# A nanobody against a Nanoarchaeota G domain-containing protein

The target was a G domain-containing protein from Nanoarchaeota, possibly a single domain of it. The site consisted mainly of strands and loops that mixed aromatic and aliphatic side chains with several asparagines.

Target sequence: MEKERKGTGRSIKLIEKSGDILISIIGIENSGKSYFLRKFTNANVEVSEIPFSTQEPAIGTIFYNGVYYQFVEIPSTFKRVYRTILSSSDFYILILDTRKDLKEQIDRVNDFCRGIVEFSLDEGNRNYLIIYNKYDDFKDTKIEELLEKIIENKDLIRVFPWNSNHAVILKKGSKIKDFIEKANKKLMEAFKYAKVTRNQKVLKAGLEFELSDLDIVEIKTKF

Starting nanobody (VHH): QVQLQESGGGLVQAGGSLRLSCAASGTSIKYQQMGWYRQAPGKQREWVAGINSAGNAIYADFVKGRFTISRDNAKNTVFLQMNSLKPEDTAVYYCNRPFGPNTQTNDPWGKGTQVTVSS

Modelled complex:
């Protein structure tokens, strides 16, 4: 829900996190952010004929291997209010225009992102990836591999309820109790045991059982 | 656009076996969750088995160890090995990308493959 205020109210719409993982797409004017969003996500950008005028953040979503990834394009005007989106993001993608000076682009982006994320050509970081726009329709970008890298870089696991294709996202090292708290905490007081399917075997597990990526879990209750 | 083509059905006597195949085109199934469903005449479509991208499989209670779901990502294909078939297994069998009993999908259903088990 969004509400417009006068006087002390906000002039820019807040981005509500509706996915499992929030990703900011950052880059200078005409770096290819909107094209990337349209190519790889379900983004519905009304200004498809206006390639240079993104005036507010655009949103695109991918559902992939149990996870909803929400991508937010940060307008290249780099207004200060957009930093609230950066602060809320779980991961960052920097798109660089290979026809322009790369260091100048990074310096501009890093100035805007100061205190939140710092991009470097020389050092990897678990919080971001850099994509080079070579004006070849991003032909070398394999979106599935990028999404799997995000999960790996953030030390996440995807634990599936037995009756759903939507995973519960947990930190690596999480246990059945953490799954219940996130998925349906009401089941905690009625918990009897869990059936965990892993490596094609079904295991009987208690609340302290450590989960692994892509486990399937069915919580059995006293009911 | 994803297309799924089921095959391997047929007529078999009770106690027999069949192996169903689900060939995917238009996308790689490597990172996909996949399920088998069935629909007998006059009944609703029901979930049979599911397999996630790690190869972890779950089965409807009525399977009772008689069926095995598997995947071959190199062939972009999912299989359902059906053993000890019973007349009540008679149905059209479908594959799709949901893999659990209550999973919804916007993907279209294929034509399916008919399995008929005679007594």
């Amino acid at each position: 829900m969004e509400k417009e205020r006068k006087g002390t109210g906000r002039s820019i719409k807040l981005i509500e996190k509706s996915g499992d993982i929030l990703i900011s797409i950052i880059g200078i004017e005409n770096s290819g952010k909107s094209y990337f969003l349209r190519k790889f996500t379900n983004a519905n950008v009304e200004v498809s004929e206006i390639p240079f005028s993104t005036q507010e953040p655009a949103i695109g979503t991918i559902f992939y291997n149990g996870v909803y990834y929400q991508f937010v394009e940060i307008p290249s005007t780099f207004k200060r209010v957009y930093r609230t989106i950066l602060s809320s993001s779980d991961f960052y993608i920097l798109i660089l225009d290979t026809r322009k000076d790369l260091k100048e682009q990074i310096d501009r982006v890093n100035d805007f992102c100061r205190g939140i994320v710092e991009f470097s050509l020389d050092e990897g970081n678990r919080n971001y990836l850099i994509i080079y726009n070579k004006y070849d329709d991003f032909k070398d970008t394999k979106i599935e591999e990028l999404l799997e890298k995000i999960i790996e870089n953030k030390d996440l696991i995807r634990v599936f309820p037995w009756n759903s294709n939507h995973a519960v996202i947990l930190k690596k090292g999480s246990k059945i109790k953490d799954f219940i708290e996130k998925a349906n905490k009401k089941l905690m007081e009625a918990f009897k045991y869990a059936k965990v399917t892993r490596n094609q075997k079904v295991l009987k597990a208690g609340l302290e059982f450590e989960l692994s990526d892509l486990d399937i879990v069915e919580i059995k209750t006293k009911f | 656009q994803v297309q799924l083509q089921e095959s391997g059905g047929g007529l078999v006597q009770a106690g027999g076996s069949l192996r169903l195949s689900c060939a995917a085109s238009g996308t790689s199934i490597k990172y996909q969750q996949m399920g088998w469903y069935r629909q007998a005449p006059g009944k609703q479509r029901e979930w049979v088995a599911g397999i996630n991208s790690a190869g972890n499989a779950i089965y409807a209670d009525f399977v009772k160890g008689r069926f095995t779901i598997s995947r071959d990502n190199a062939k972009n294909t999912v299989f359902l090995q059906m053993n000890s078939l019973k007349p009540e297994d008679t149905a059209v069998y479908y594959c799709n990308r949901p893999f659990g009993p209550n999973t919804q999908t916007n993907d279209p259903w294929g034509k399916g493959t008919q399995v008929t088990v005679s007594s």

All structures and outcomes here were computed, and none was tested experimentally. Residues are numbered sequentially along each chain, without an antibody scheme. Each variant was made from and compared with the reference, the best design up to that point.

## CDR2 and the target's Phe160–Asn165 segment

The CDR2 mutation I58F was predicted to improve binding. The binder's Ile58 had rested against target Trp162 and Ile216, whereas phenylalanine met Phe160, Ser164, Asn165 and Ile216. The pose shifted, bringing binder framework residue Trp47 onto target Asn163–Asn165 while binder Tyr31 and Asn56 lost some packing. Broader coverage of this loop may have outweighed those losses, and the variant became the reference.

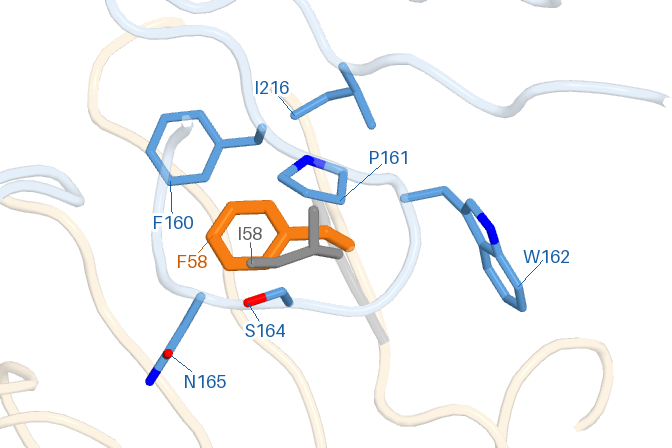
I58F near Phe160, Trp162 and Ile216, with the old binder laid onto the new pose, the old side chain gray, the new one orange and target residues blue. These views use one predicted model apiece and draw its polar contacts as dashes; the text goes by what most predictions agree on, which may be fewer bonds.

## The CDRs around target Phe63, Asn65 and Leu214

With G100V in CDR3, predicted affinity was far lower. Gly100 had only grazed target Phe63 and Tyr68, and the valine variant could not be placed reliably. A β-branched residue may have disturbed the loop in this background.

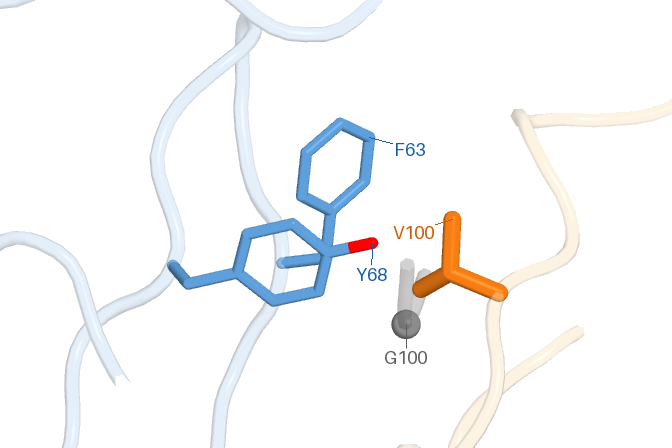
G100V beside target Phe63 and Tyr68.

Combining N52W and A57W in CDR2 with P101T in CDR3 made the nanobody much less likely to bind, by the model. Asn52 had packed against target Phe160 and hydrogen-bonded to the Leu214 backbone, Ala57 had brushed target Ile216, and Pro101 had leaned on target Tyr68. No dependable pose emerged. The tryptophans may have crowded CDR2, but no single mutation could be blamed.

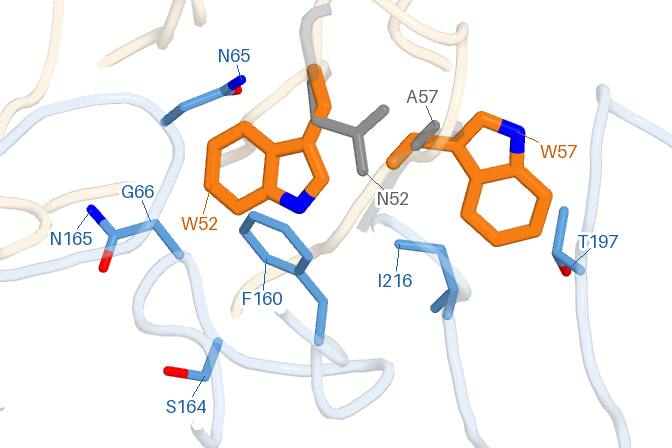
N52W and A57W laid onto the earlier pose, near target Asn65, Phe160 and Ile216.

Y31F in CDR1 together with A54L in CDR2 was computed to be highly unfavorable. Tyr31 had hydrogen-bonded through its backbone to target Tyr64, and Ala54 had sat against target Leu214. The variant's placement was uncertain. Phenylalanine can make the same backbone bond, so the old contacts offered no simple explanation.

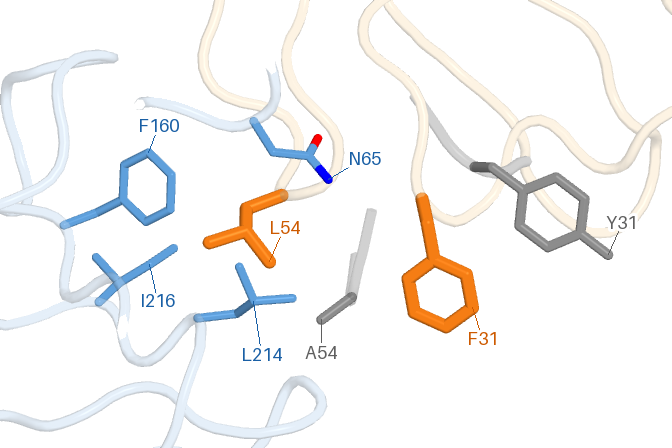
Y31F and A54L with target Asn65, Phe160, Leu214 and Ile216.

The combination of F58Y with the CDR3 mutations F99W and P101M was predicted to impair binding. Tyr58 kept the same target neighbors as phenylalanine. Phe99 had packed against target Ile62, but tryptophan only skimmed Ile62, Phe63 and Tyr64, and Met101 found no lasting replacement for proline's contact with target Tyr68. Hydrogen bonds from binder Ser53 to target Asn65 and binder Asp61 to target Asn163 also disappeared, suggesting a generally looser fit.

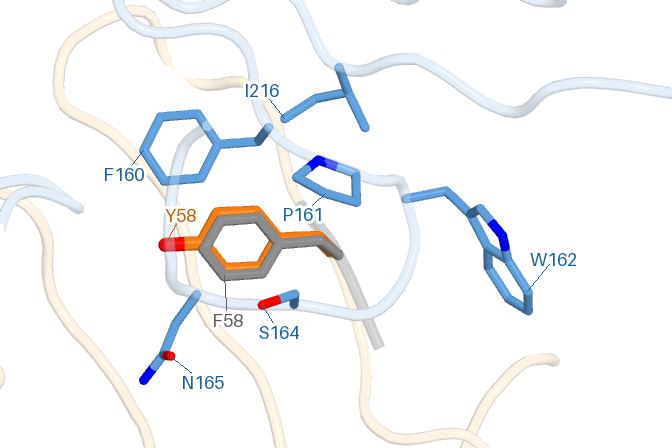
F58Y among target Phe160, Trp162, Ser164, Asn165 and Ile216.

Pairing A57L with G100S lowered predicted affinity sharply. The original residues had made only glancing contact, Ala57 with target Ile216 and Gly100 with target Phe63 and Tyr68. The model found no convincing pose, and the effects of the two mutations could not be separated.

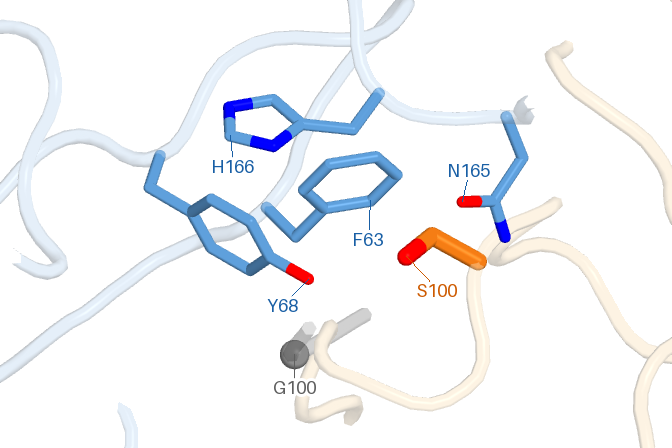
G100S laid onto the earlier pose, near target Phe63, Tyr68, Asn165 and His166.

A54N alone was computed to be strongly unfavorable. Asparagine still lay against target Leu214, as alanine had, and binder Tyr31, Gln32 and Asn56 gained contacts. However, binder Ser53 and Asp61 lost their hydrogen bonds to target Asn65 and Asn163, respectively. Those losses, or the cost of pressing a polar amide against leucine, may have outweighed the gains.

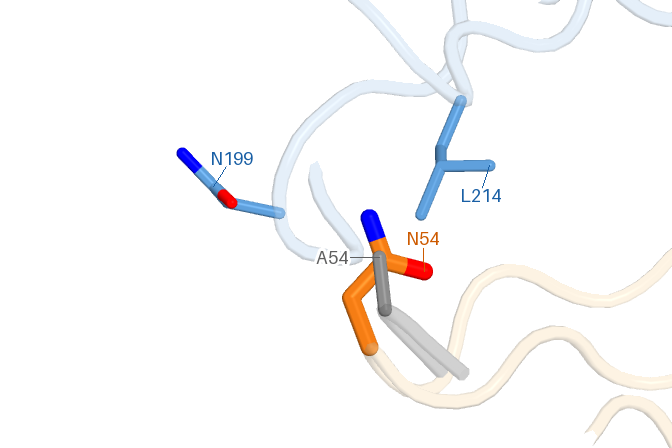
A54N beside target Asn199 and Leu214.

The neighboring CDR2 mutation S53N left the nanobody far less likely to bind, by the model. Serine had hydrogen-bonded to target Asn65, and with asparagine the complex had no reliable arrangement. The longer side chain may not have fitted the geometry of that bond.

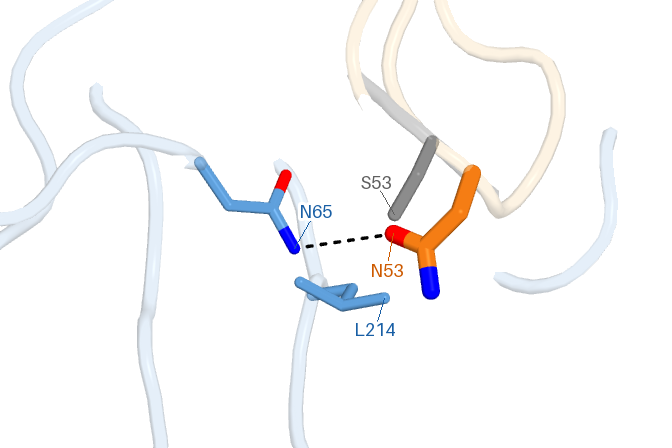
S53N with target Asn65 and Leu214.

## CDR3 and CDR2 along the target's Thr61–Asn65 and Phe160–Asn165 segments

P98K, in CDR3 of a reference that still carried only I58F, was predicted to impair binding severely. Proline had rested on target Phe63, and the lysine variant could not be positioned with confidence. A long, positively charged side chain was probably a poor match for this spot.

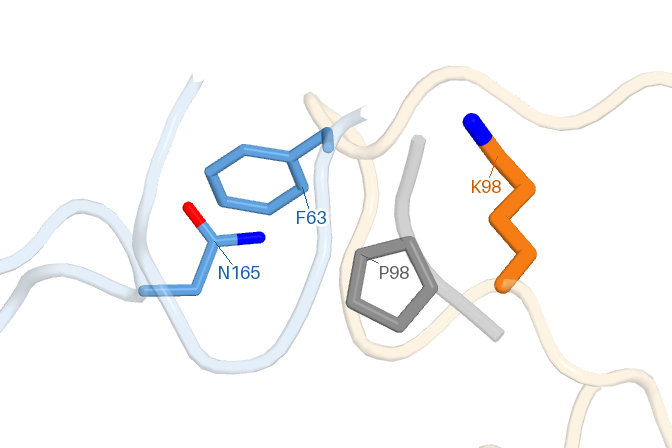
P98K near target Phe63 and Asn165.

Predicted affinity was higher with F99L, which was carried forward. Phenylalanine had packed against target Ile62, while the smaller leucine made only light contact with Phe63 and Tyr68. Binder Asp61 also lost its hydrogen bond to target Asn163. These contacts did not explain the gain.

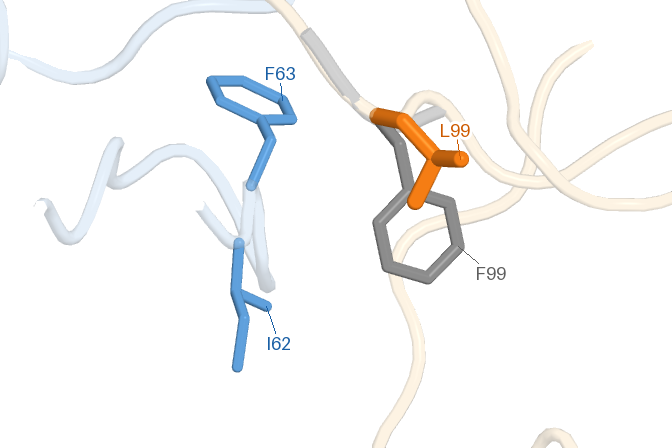
F99L beside target Ile62 and Phe63.

P101L was computed to be very unfavorable. In the new reference, Pro101 had lain against target Phe63 and His166, but leucine merely brushed Ile62, Phe63 and Tyr68. The return of the bond from binder Asp61 to target Asn163 apparently did not make up for the lost packing.

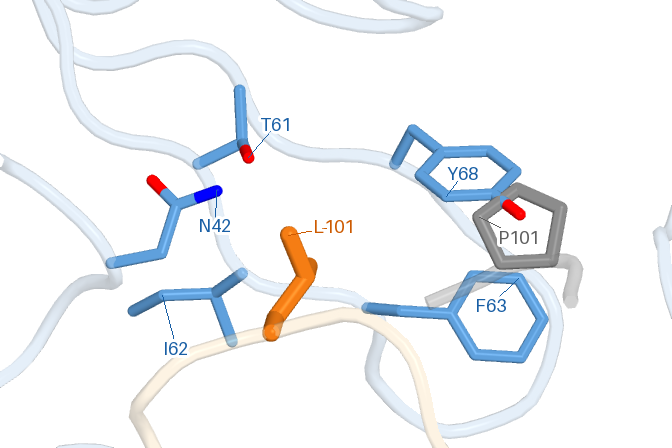
P101L near target Ile62, Phe63 and Tyr68, with the old binder laid onto the new pose.

Together, F58T and P98D made binding more likely, by the model. Thr58 gave up the ring's contacts with target Phe160 and Asn165, kept Trp162, Ser164 and Ile216, and added a hydrogen bond to the Ser164 backbone. Asp98 traded proline's contact with target Phe63 for packing and a hydrogen bond with Asn165.

Elsewhere, target Asn65 switched from binder Ser53 to the backbones of binder Tyr31 and Gln33, and binder Asp61 bonded to target Asn163 again, while binder Gln33 and Asn52 each lost an earlier contact. Short polar side chains plausibly suited the target's polar loop, though neither mutation was tested alone. Both entered the reference.

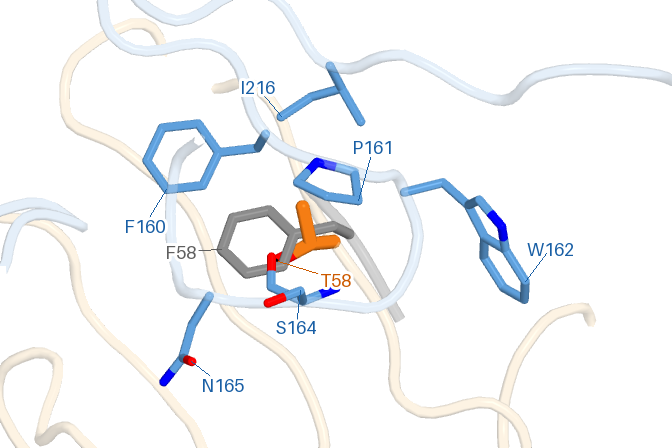
F58T with target Phe160, Trp162, Ser164, Asn165 and Ile216.

The variant with G55S, G100Y and P101I was predicted to improve binding, and all three mutations were kept. In CDR2, Ser55 settled against target Gln200, which glycine had scarcely reached. Tyr100 replaced faint contacts with target Phe63 and Tyr68 by packing on Phe63 and forming a backbone-to-backbone hydrogen bond with it. Ile101 met target Thr41 and Asn42, whereas proline had lain on Tyr68.

Nearby, binder Asp98 lost its packing on target Asn165 but paired its backbone with that of target Asn65. Binder Leu99 reached target Tyr64, and binder Asn102 bonded to the target's Thr41 backbone. CDR3 appeared to have aligned along the target strand, which might explain why tyrosine was accepted at position 100 when valine had not been. The contribution of each mutation remained unknown.

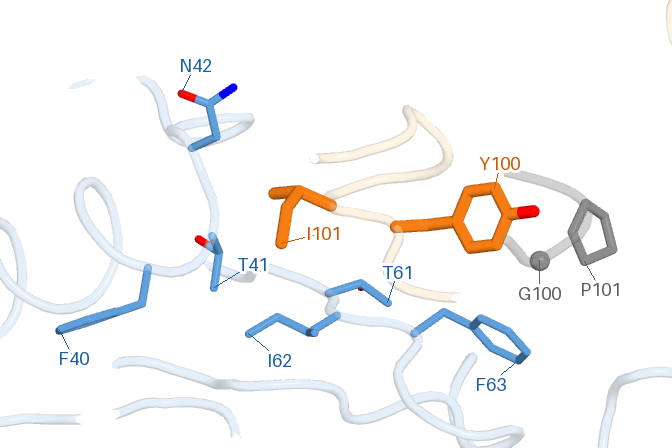
P101I and G100Y near target Thr41, Asn42 and Phe63, with the old binder laid onto the new pose.

D98F gave much lower predicted affinity. Aspartate had touched target Phe63 and hydrogen-bonded to Asn165 and the Asn65 backbone, and phenylalanine retained only the Phe63 contact. Binder Gln32 and Thr58 also lost hydrogen bonds, and binder Asn52 lost its packing on target Leu214. This suggested that Asp98 supported a wider polar network by bridging the two target segments.

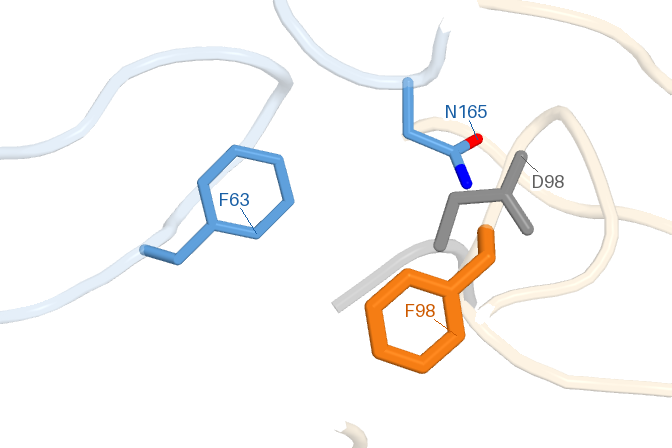
D98F near target Phe63 and Asn165, with the old binder laid onto the new pose.

The set N52G, S55T and D98G was computed to be strongly unfavorable. The glycines removed the side chains with which Asn52 had engaged target Phe160 and Leu214 and Asp98 had engaged target Asn165, while threonine added a methyl group where Ser55 had met target Gln200. No trustworthy pose remained. Lost contacts and greater loop flexibility were plausible causes, although the mutations were not separated.

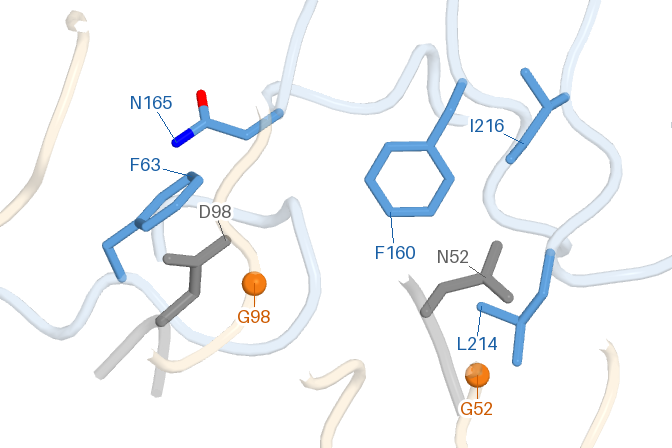
D98G and N52G with target Phe63, Phe160, Asn165, Leu214 and Ile216.

## The whole interface

The best design was the reference obtained with G55S, G100Y and P101I, which also carried I58T, P98D and F99L relative to the start. By the model, it was far more likely to bind than the starting nanobody, and its interface was predicted with confidence.

Final sequence: QVQLQESGGGLVQAGGSLRLSCAASGTSIKYQQMGWYRQAPGKQREWVAGINSASNATYADFVKGRFTISRDNAKNTVFLQMNSLKPEDTAVYYCNRDLYINTQTNDPWGKGTQVTVSS

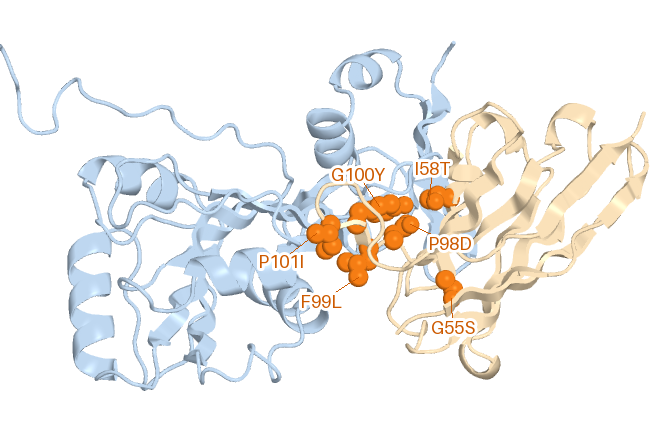
The final complex, with the target pale blue, the binder pale orange and side chains that differ from the start as orange spheres.

The predictions favored a CDR3 that ran along the target's Thr61–Asn65 segment, with backbone hydrogen bonds from binder positions 98, 100 and 102. Position 98 did best with a short hydrogen-bond acceptor, aspartate, facing target Asn165. Leu99, Tyr100 and Ile101 supplied nonpolar and aromatic packing, though the last two were favored only as part of a combination.

In CDR2, the predictions favored compact residues. Asn52 and Asn56 bonded to exposed target backbone, Ala54 lay against target Leu214, Ser55 against target Gln200, and Thr58 combined packing with a bond to target Ser164. The binder's CDR1 engaged target Tyr64 and Asn65, its Trp47 and Asp61 covered the target's Trp162–Asn165 loop, and its Arg97 formed a salt bridge with target Glu144.

The predictions argued against lysine or phenylalanine at binder position 98, asparagine at 53 or 54, and G100V or P101L on their own. Combinations that replaced Asn52 or enlarged Ala54 or Ala57 were also disfavored.